Researcher: The target is a DUF7344 domain-containing protein from Haloferax, possibly just one domain of it: MAREMGGQETDAGGVFEALANPAQRELLFALADANPVDDETLDPAELLTSDGEVDIPERTQIGLYHVHLPKLDEFGFIRWDRENGQICTGDGWNDVAPVLDVIRENEERFPEGVL

The starting design is a 70-residue minibinder: QPEFESEEQKLFFKIMSNLAKYLVEFNKGKLTEEEVIELIKEEMSDEEFEKYKEFIEGMVKVMFKFIKKQ

The predicted pose of the binder on its target:
């Protein structure tokens, strides 16, 4: 039970794990692109909604709220307000940025839709 | 495990998953940068490695951001 710290400890290995997962990667990129200022909170389902769509699919919502948000919050990359269903960047967010940068710098090496 | 629609999606997942695995030993000082690259290279073909070498090297270099310097 060594992870009962109650703090915002960043697991460095967790950043690569999070960005390996397509759903978690998509959310983290969307959050980075939204570029929230101060303590602005955002609706994670809206972040993942394509322009012109109303809602993400139900199975995607289940994964988002029951698997991905809890994991990203535990790693400290986001802070998740479960009561209001909103997120903001967490104390570990600066560990995400350099990995995102490398992915974006190499985006053209991958066929469209891969990343 | 995730369902992948292309070999490139599978390869990206594999590279990132391997980096997550090797970062633990890298932070302990038990692996060098070159050793991490060699371990990743061993899990793909020579053709795959040449195609994604710059991406792999960039990822390995960013691992230095996670080392606690004395």
């Amino acid at each position: 039970m060594a992870r009962e710290m109650g703090g915002q400890e960043t697991d460095a290995g967790g950043v690569f794990e999070a960005l390996a997962n397509p759903a978690q990667r998509e959310l983290l990129f969307a959050l980075a692109d939204a570029n929230p200022v101060d303590d602005e909170t955002l609706d994670p389902a809206e972040l993942l909604t394509s322009d012109g769509e109303v809602d993400i699919p139900e199975r995607t919502q289940i994964g988002l709220y029951h698997v991905h948000l809890p994991k990203l919050d535990e790693f400290g990359f986001i802070r998740w307000d479960r009561e209001n269903g909103q997120i903001c960047t967490g104390d570990g967010w600066n560990d995400v940025a350099p990995v995102l940068d490398v992915i974006r710098e190499n985006e053209e090496r991958f066929p469209e839709g891969v990343l | 495990q995730p369902e992948f629609e292309s070999e490139e999606q599978k390869l990206f997942f594999k590279i990132m998953s391997n980096l997550a695995k090797y970062l633990v030993e890298f932070n302990k000082g038990k692996l060098t940068e070159e050793e991490v690259i060699e371990l990743i290279k061993e899990e793909m073909s020579d053709e795959e490695f040449e195609k994604y070498k710059e991406f792999i090297e960039g990822m390995v270099k960013v691992m230095f951001k996670f080392i606690k310097k004395q």

Where do they meet?

Modeller: The binder's first and third helices cover a largely hydrophobic, helical patch around the target's Phe16, Ala20, Val99, Val102 and Ile103, and reach its loop from Phe110 to Leu115. All structures and outcomes here are predictions, not measurements. Each variant mutates the best design so far and replaces it only by ranking higher.

Researcher: What happens with Glu5 to Lys and Phe55 to Met?

Modeller: The variant ranks lower, with no reliable binding pose. The binder's loop residue Glu5 has no stable contact, but its third-helix Phe55 lies against the target's Val102, Ile103, Asn106 and Phe110. Flexible methionine may replace that broad ring poorly.

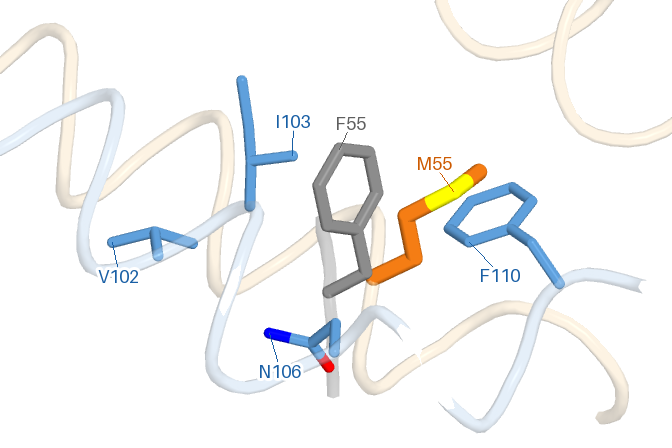
Phe55 to Met, overlaid on the earlier pose, with the old side chain gray, the new one orange, and target Val102, Ile103, Asn106 and Phe110 blue. Only one of the repeated predictions is pictured each time, with dashes for its possible hydrogen bonds; the description keeps to bonds found in a majority of the models.

Researcher: Asn27 to Val, Lys51 to Gln and Gly58 to Leu?

Modeller: The modelled interface deteriorates. The first two give up marginal contacts. The binder's Leu58 gains packing on target Val102, but its Phe55 loses that same contact, suggesting a trade rather than an addition.

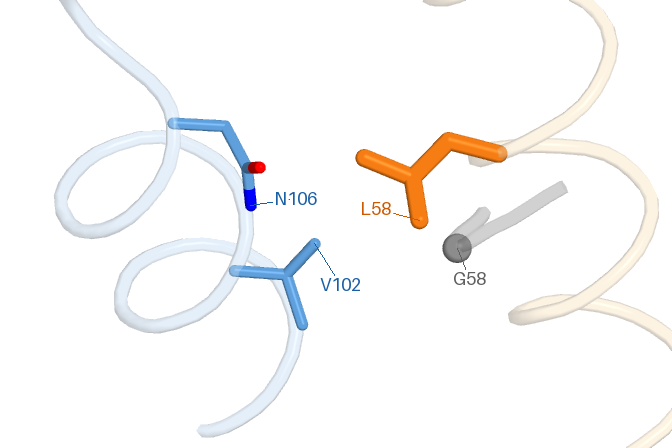
Gly58 to Leu beside target Val102 and Asn106.

Researcher: Gln9 to Asp with Phe13 to Tyr?

Modeller: This is expected to reduce affinity sharply, and no dependable pose emerges. In the first helix, Gln9 hydrogen-bonds to the target's Gly113 backbone, while Phe13 touches target Ala20. Shorter, charged aspartate may suit that backbone poorly, though either mutation could be responsible.

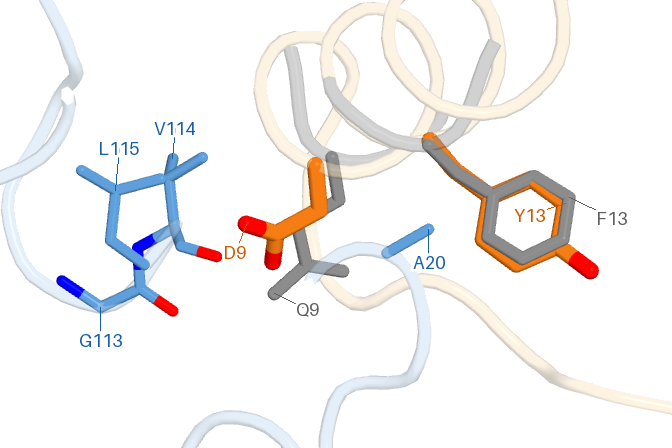
Gln9 to Asp and Phe13 to Tyr, overlaid on the earlier pose, near target Ala20, Gly113 and Val114.

Researcher: Glu5 to Lys with Met59 to Leu?

Modeller: It ranks lower. Binder position 5 makes no stable contact either way. Met59, in the third helix, spans the target's Phe16, Val99, Val102 and Ile103, whereas leucine only grazes Phe16. Methionine's reach probably matters.

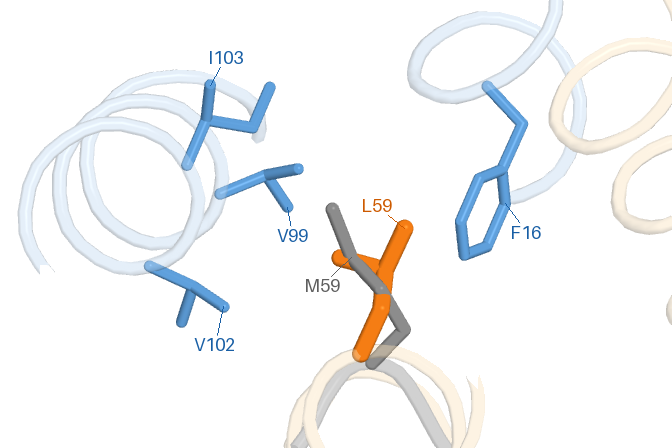
Met59 to Leu among target Phe16, Val99, Val102 and Ile103.

Researcher: Ala20 to Ile and Val62 to Ile?

Modeller: The variant ranks far lower and cannot be placed with confidence. The binder's Ala20 nestles against target Phe16 and Glu17, and its Val62 against target Pro98. Extra bulk at either position could push the helices off the surface.

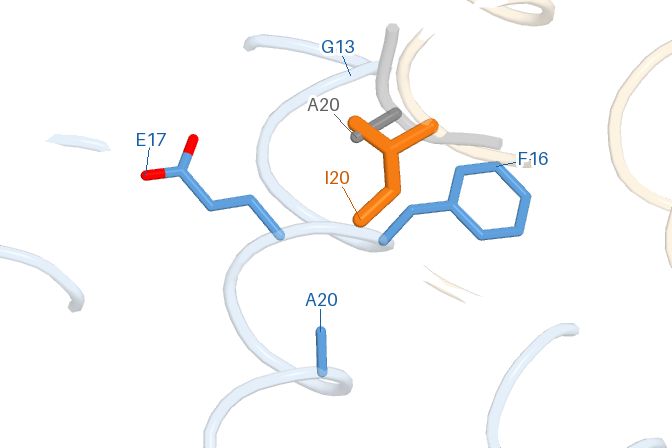
Ala20 to Ile, overlaid on the earlier pose, by target Phe16 and Glu17.

Researcher: Gln9 to Met and Lys51 to Arg?

Modeller: The modelled interface deteriorates badly, leaving the pose uncertain. Lys51 only brushes target Arg109, and its replacement stays positive. Methionine lacks Gln9's amide for bonding to the target backbone, a plausible cost.

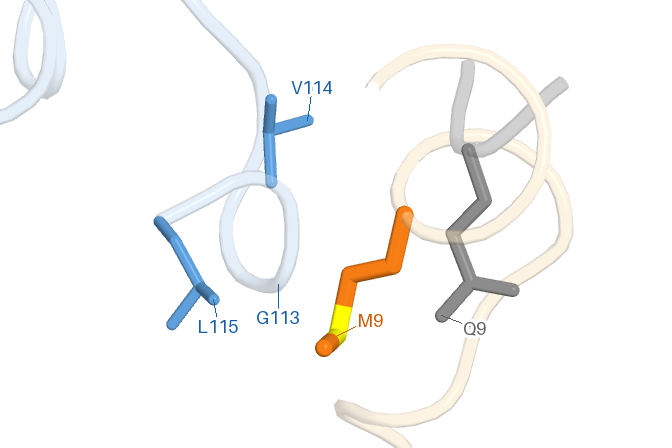
Gln9 to Met near target Gly113, Val114 and Leu115.

Researcher: Glu8 to Leu and Met16 to Ile?

Modeller: A large reduction in affinity is expected, with no convincing pose. Glu8 rests on the target's Pro111 and Val114, and Met16 on the target's Phe16, Leu19 and Ala20. Beta-branched isoleucine may fit that central position less well and favors helices less.

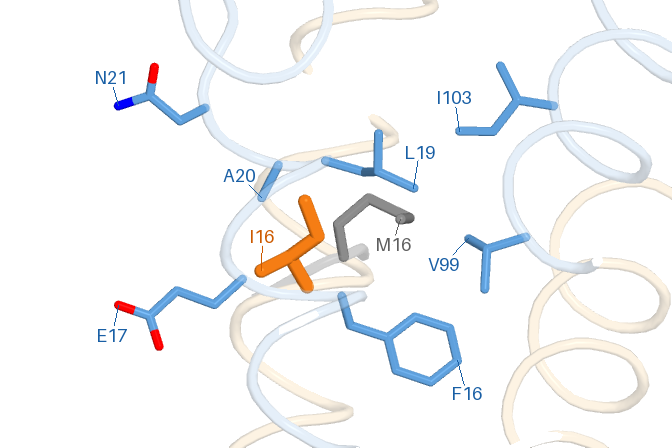
Met16 to Ile, overlaid on the earlier pose, by target Phe16, Leu19 and Ala20.

Researcher: Lys51 to Ile, Tyr52 to Phe and Lys69 to Arg?

Modeller: This variant ranks higher and becomes the best design so far. Along the third helix, Ile51 now meets target Pro111, Phe52 adds target Val114 to its contact with Phe110, and Arg69 forms a new salt bridge with target Asp95. Nonpolar groups plausibly suit the target's nonpolar loop residues, but the three mutations share the credit.

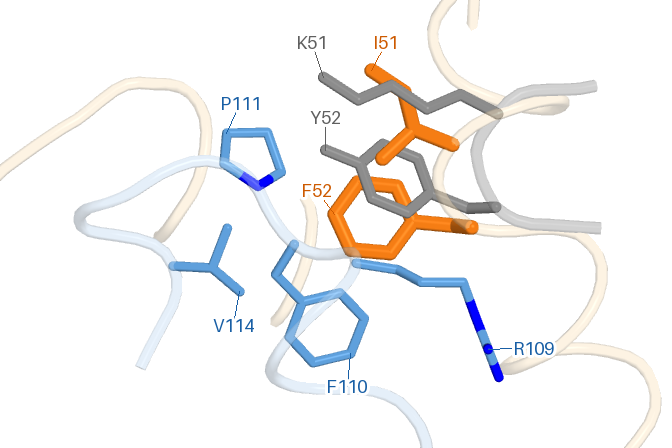
Lys51 to Ile and Tyr52 to Phe near target Phe110, Pro111 and Val114.

Researcher: Met16 to Trp, Leu19 to Phe and Phe55 to Met?

Modeller: It ranks much lower, without a trustworthy pose. The binder's Met16 and Leu19 both adjoin target Phe16, so two rings may crowd it, while Phe55's broad packing is also put at risk.

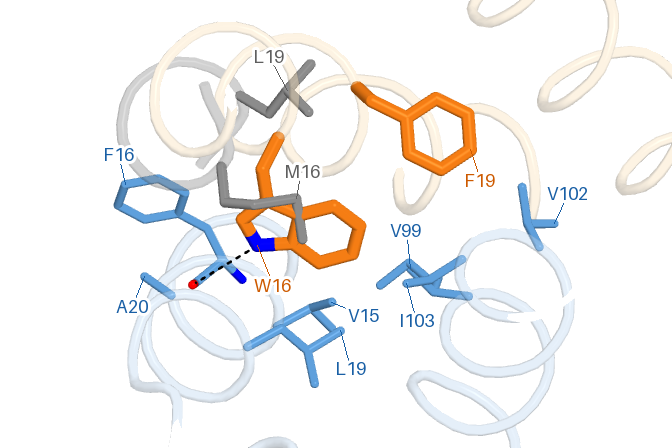
Met16 to Trp and Leu19 to Phe around target Phe16, Leu19 and Ala20.

Researcher: Leu23 to Tyr with Gly58 to Gln?

Modeller: These are expected to enhance affinity greatly, and both are kept. The binder's Leu23 touches target Ala12 and Gly13; tyrosine covers Gly13 and Phe16, where glycine's lack of a side chain may leave room for a ring. Gln58 lies against target Val102 and hydrogen-bonds to Asn106, while the binder's Phe55 loses its backbone bond there. Unlike leucine, glutamine can serve both nonpolar and polar neighbors.

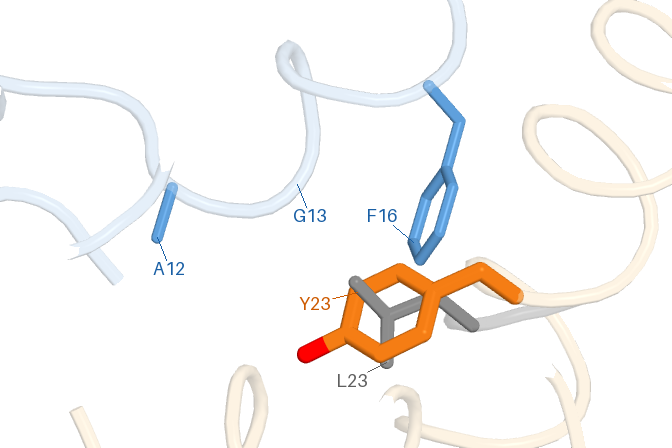
Leu23 to Tyr beside target Ala12, Gly13 and Phe16.

Researcher: Phe13 to Thr, Met16 to Ile and Ser17 to Met?

Modeller: The modelled interface deteriorates markedly. Thr13 only skims target Ala20, which phenylalanine covers, and Met17 adds no real contact. Ile16 keeps methionine's partners, but the binder's Tyr23 leaves target Gly13, hinting that the first helix shifts.

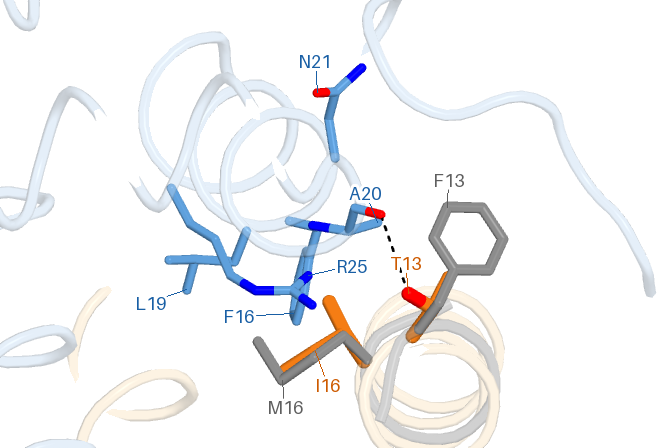
Phe13 to Thr and Met16 to Ile near target Phe16, Leu19, Ala20 and Arg25.

Researcher: Glu8 to Arg and Tyr23 to His?

Modeller: The variant ranks far lower. Arg8 keeps glutamate's contacts and adds a hydrogen bond to the target's Glu112 backbone. His23, however, touches target Ala12 instead of Gly13 and Phe16, and that lost packing may outweigh the bond.

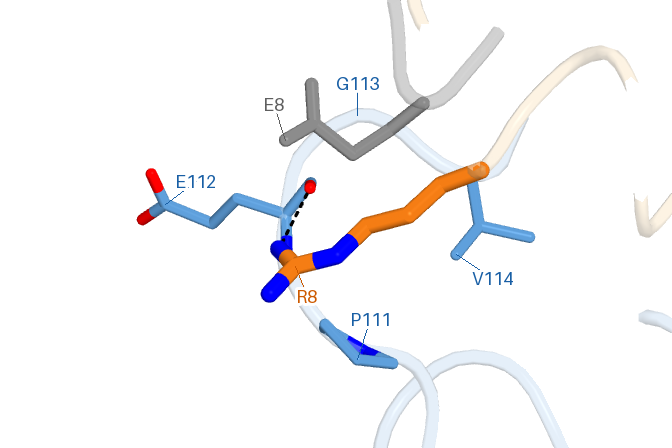
Glu8 to Arg near target Pro111, Glu112 and Val114.

Researcher: Phe12 to Tyr and Phe55 to Met?

Modeller: They are expected to reduce affinity substantially. Tyr12 hydrogen-bonds to the target's Leu19 backbone but loses phenylalanine's contacts with target Arg25 and Ile103. Of Phe55's partners, methionine retains only target Phe110. The hydrophobic center appears to loosen.

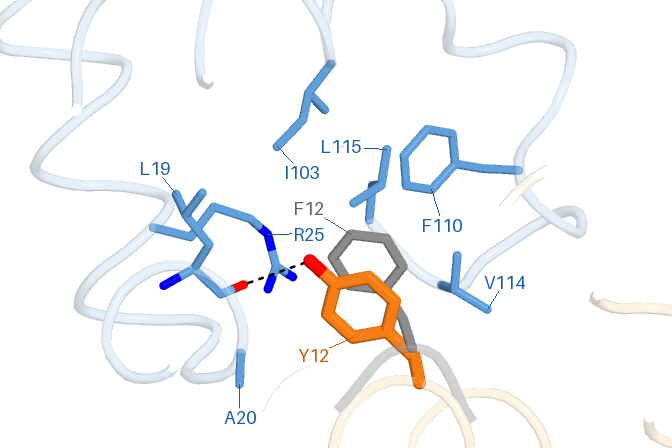
Phe12 to Tyr among target Leu19, Arg25, Ile103 and Phe110.

Researcher: Tyr23 to Val with Ile51 to Gln?

Modeller: This ranks much lower. Small Val23 keeps target Phe16 but misses Gly13. Gln51 trades packing on target Pro111 for a hydrogen bond to the Arg109 backbone. Both give up surface coverage, the likely cost.

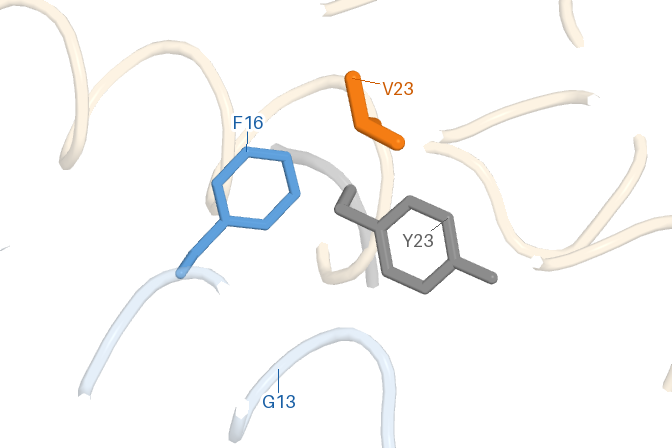
Tyr23 to Val beside target Gly13 and Phe16.

Researcher: Tyr23 to Met and Phe55 to Tyr?

Modeller: The modelled interface deteriorates severely. Met23 swaps target Gly13 for Ala12, and Tyr55 keeps phenylalanine's partners, while the binder's Gln58 loses target Val102. A poorly accommodated hydroxyl might contribute, but the contacts hardly explain so large a drop.

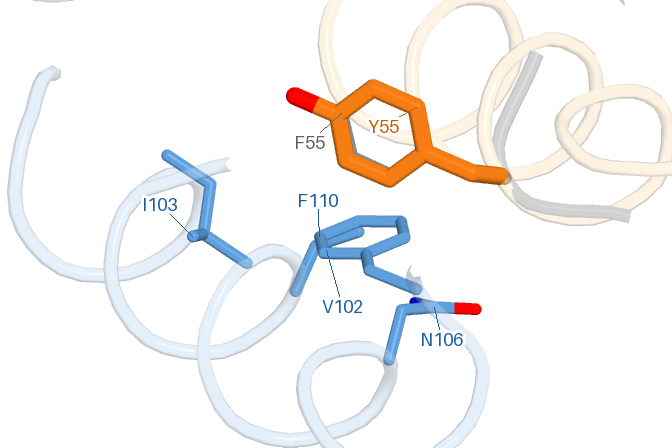
Phe55 to Tyr among target Val102, Ile103, Asn106 and Phe110.

Researcher: Glu5 to Lys and Phe26 to Leu?

Modeller: The modelled interface improves, so both are carried forward. Neither position has a stable target contact before or after, yet the binder's Gln9 gains hydrogen bonds to the target backbone at Gly113 and Leu115. Any effect is presumably indirect. The gain also suggests that Lys5 is not the culprit in the earlier variants containing it.

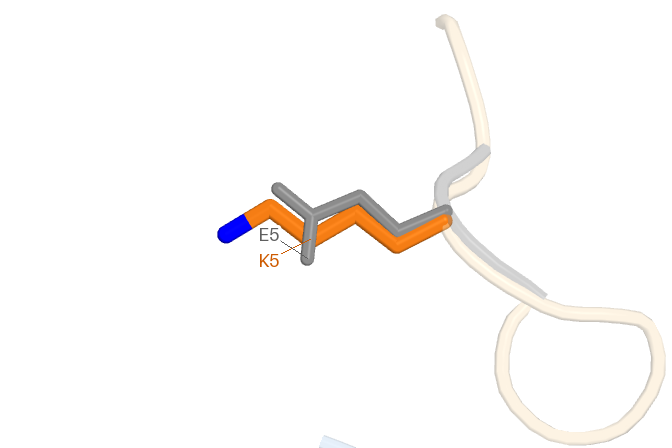
Glu5 to Lys, with no target residue close enough to be drawn.

Researcher: Gln9 to Thr and Ala20 to Ser?

Modeller: The variant ranks lower. Thr9 bonds to the target backbone at Gly113 and Val114, but loses glutamine's bond to Leu115 and its packing on Pro22 and Val114, perhaps for lack of reach. Ser20 keeps alanine's contacts, and the binder's Glu3 loses a salt bridge with target Arg59.

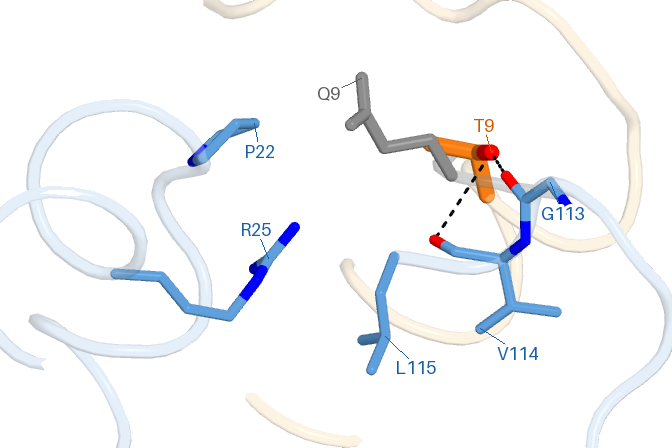
Gln9 to Thr near target Pro22, Gly113, Val114 and Leu115.

Researcher: Which design is best overall?

Modeller: The one combining Glu5 to Lys, Leu23 to Tyr, Phe26 to Leu, Lys51 to Ile, Tyr52 to Phe, Gly58 to Gln and Lys69 to Arg. It ranks far higher than the start, with a confidently predicted interface.

Its sequence is: QPEFKSEEQKLFFKIMSNLAKYYVELNKGKLTEEEVIELIKEEMSDEEFEIFKEFIEQMVKVMFKFIKRQ

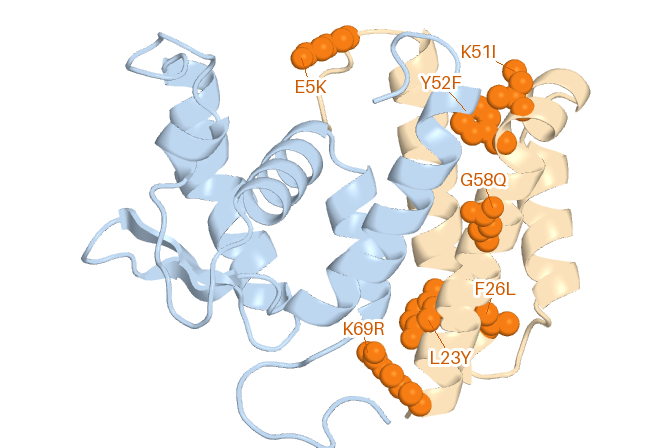
The final complex, target pale blue and binder pale orange, with side chains that differ from the start as orange spheres.

Researcher: What does this target want from a binder?

Modeller: The predictions favor a closely fitted hydrophobic center: binder Phe12 and Phe55 against target Ile103 and Phe110, unbranched Met16 and Met59 against target Phe16, and small Ala20 alongside. Around it, they favor binder Phe13 on target Ala20, Tyr23 over target Gly13, and nonpolar Ile51 and Phe52 on the target's loop. The favored polar links are long ones: binder Gln9 to that loop's backbone, Gln58 to target Asn106 and Arg69 to target Asp95.

They argue against swapping the central methionines for branched residues, adding hydroxyls to the interface phenylalanines, replacing Gln9 or Tyr23, and giving up packing for a new hydrogen bond. Because every variant combines mutations, these single-position preferences remain inferences.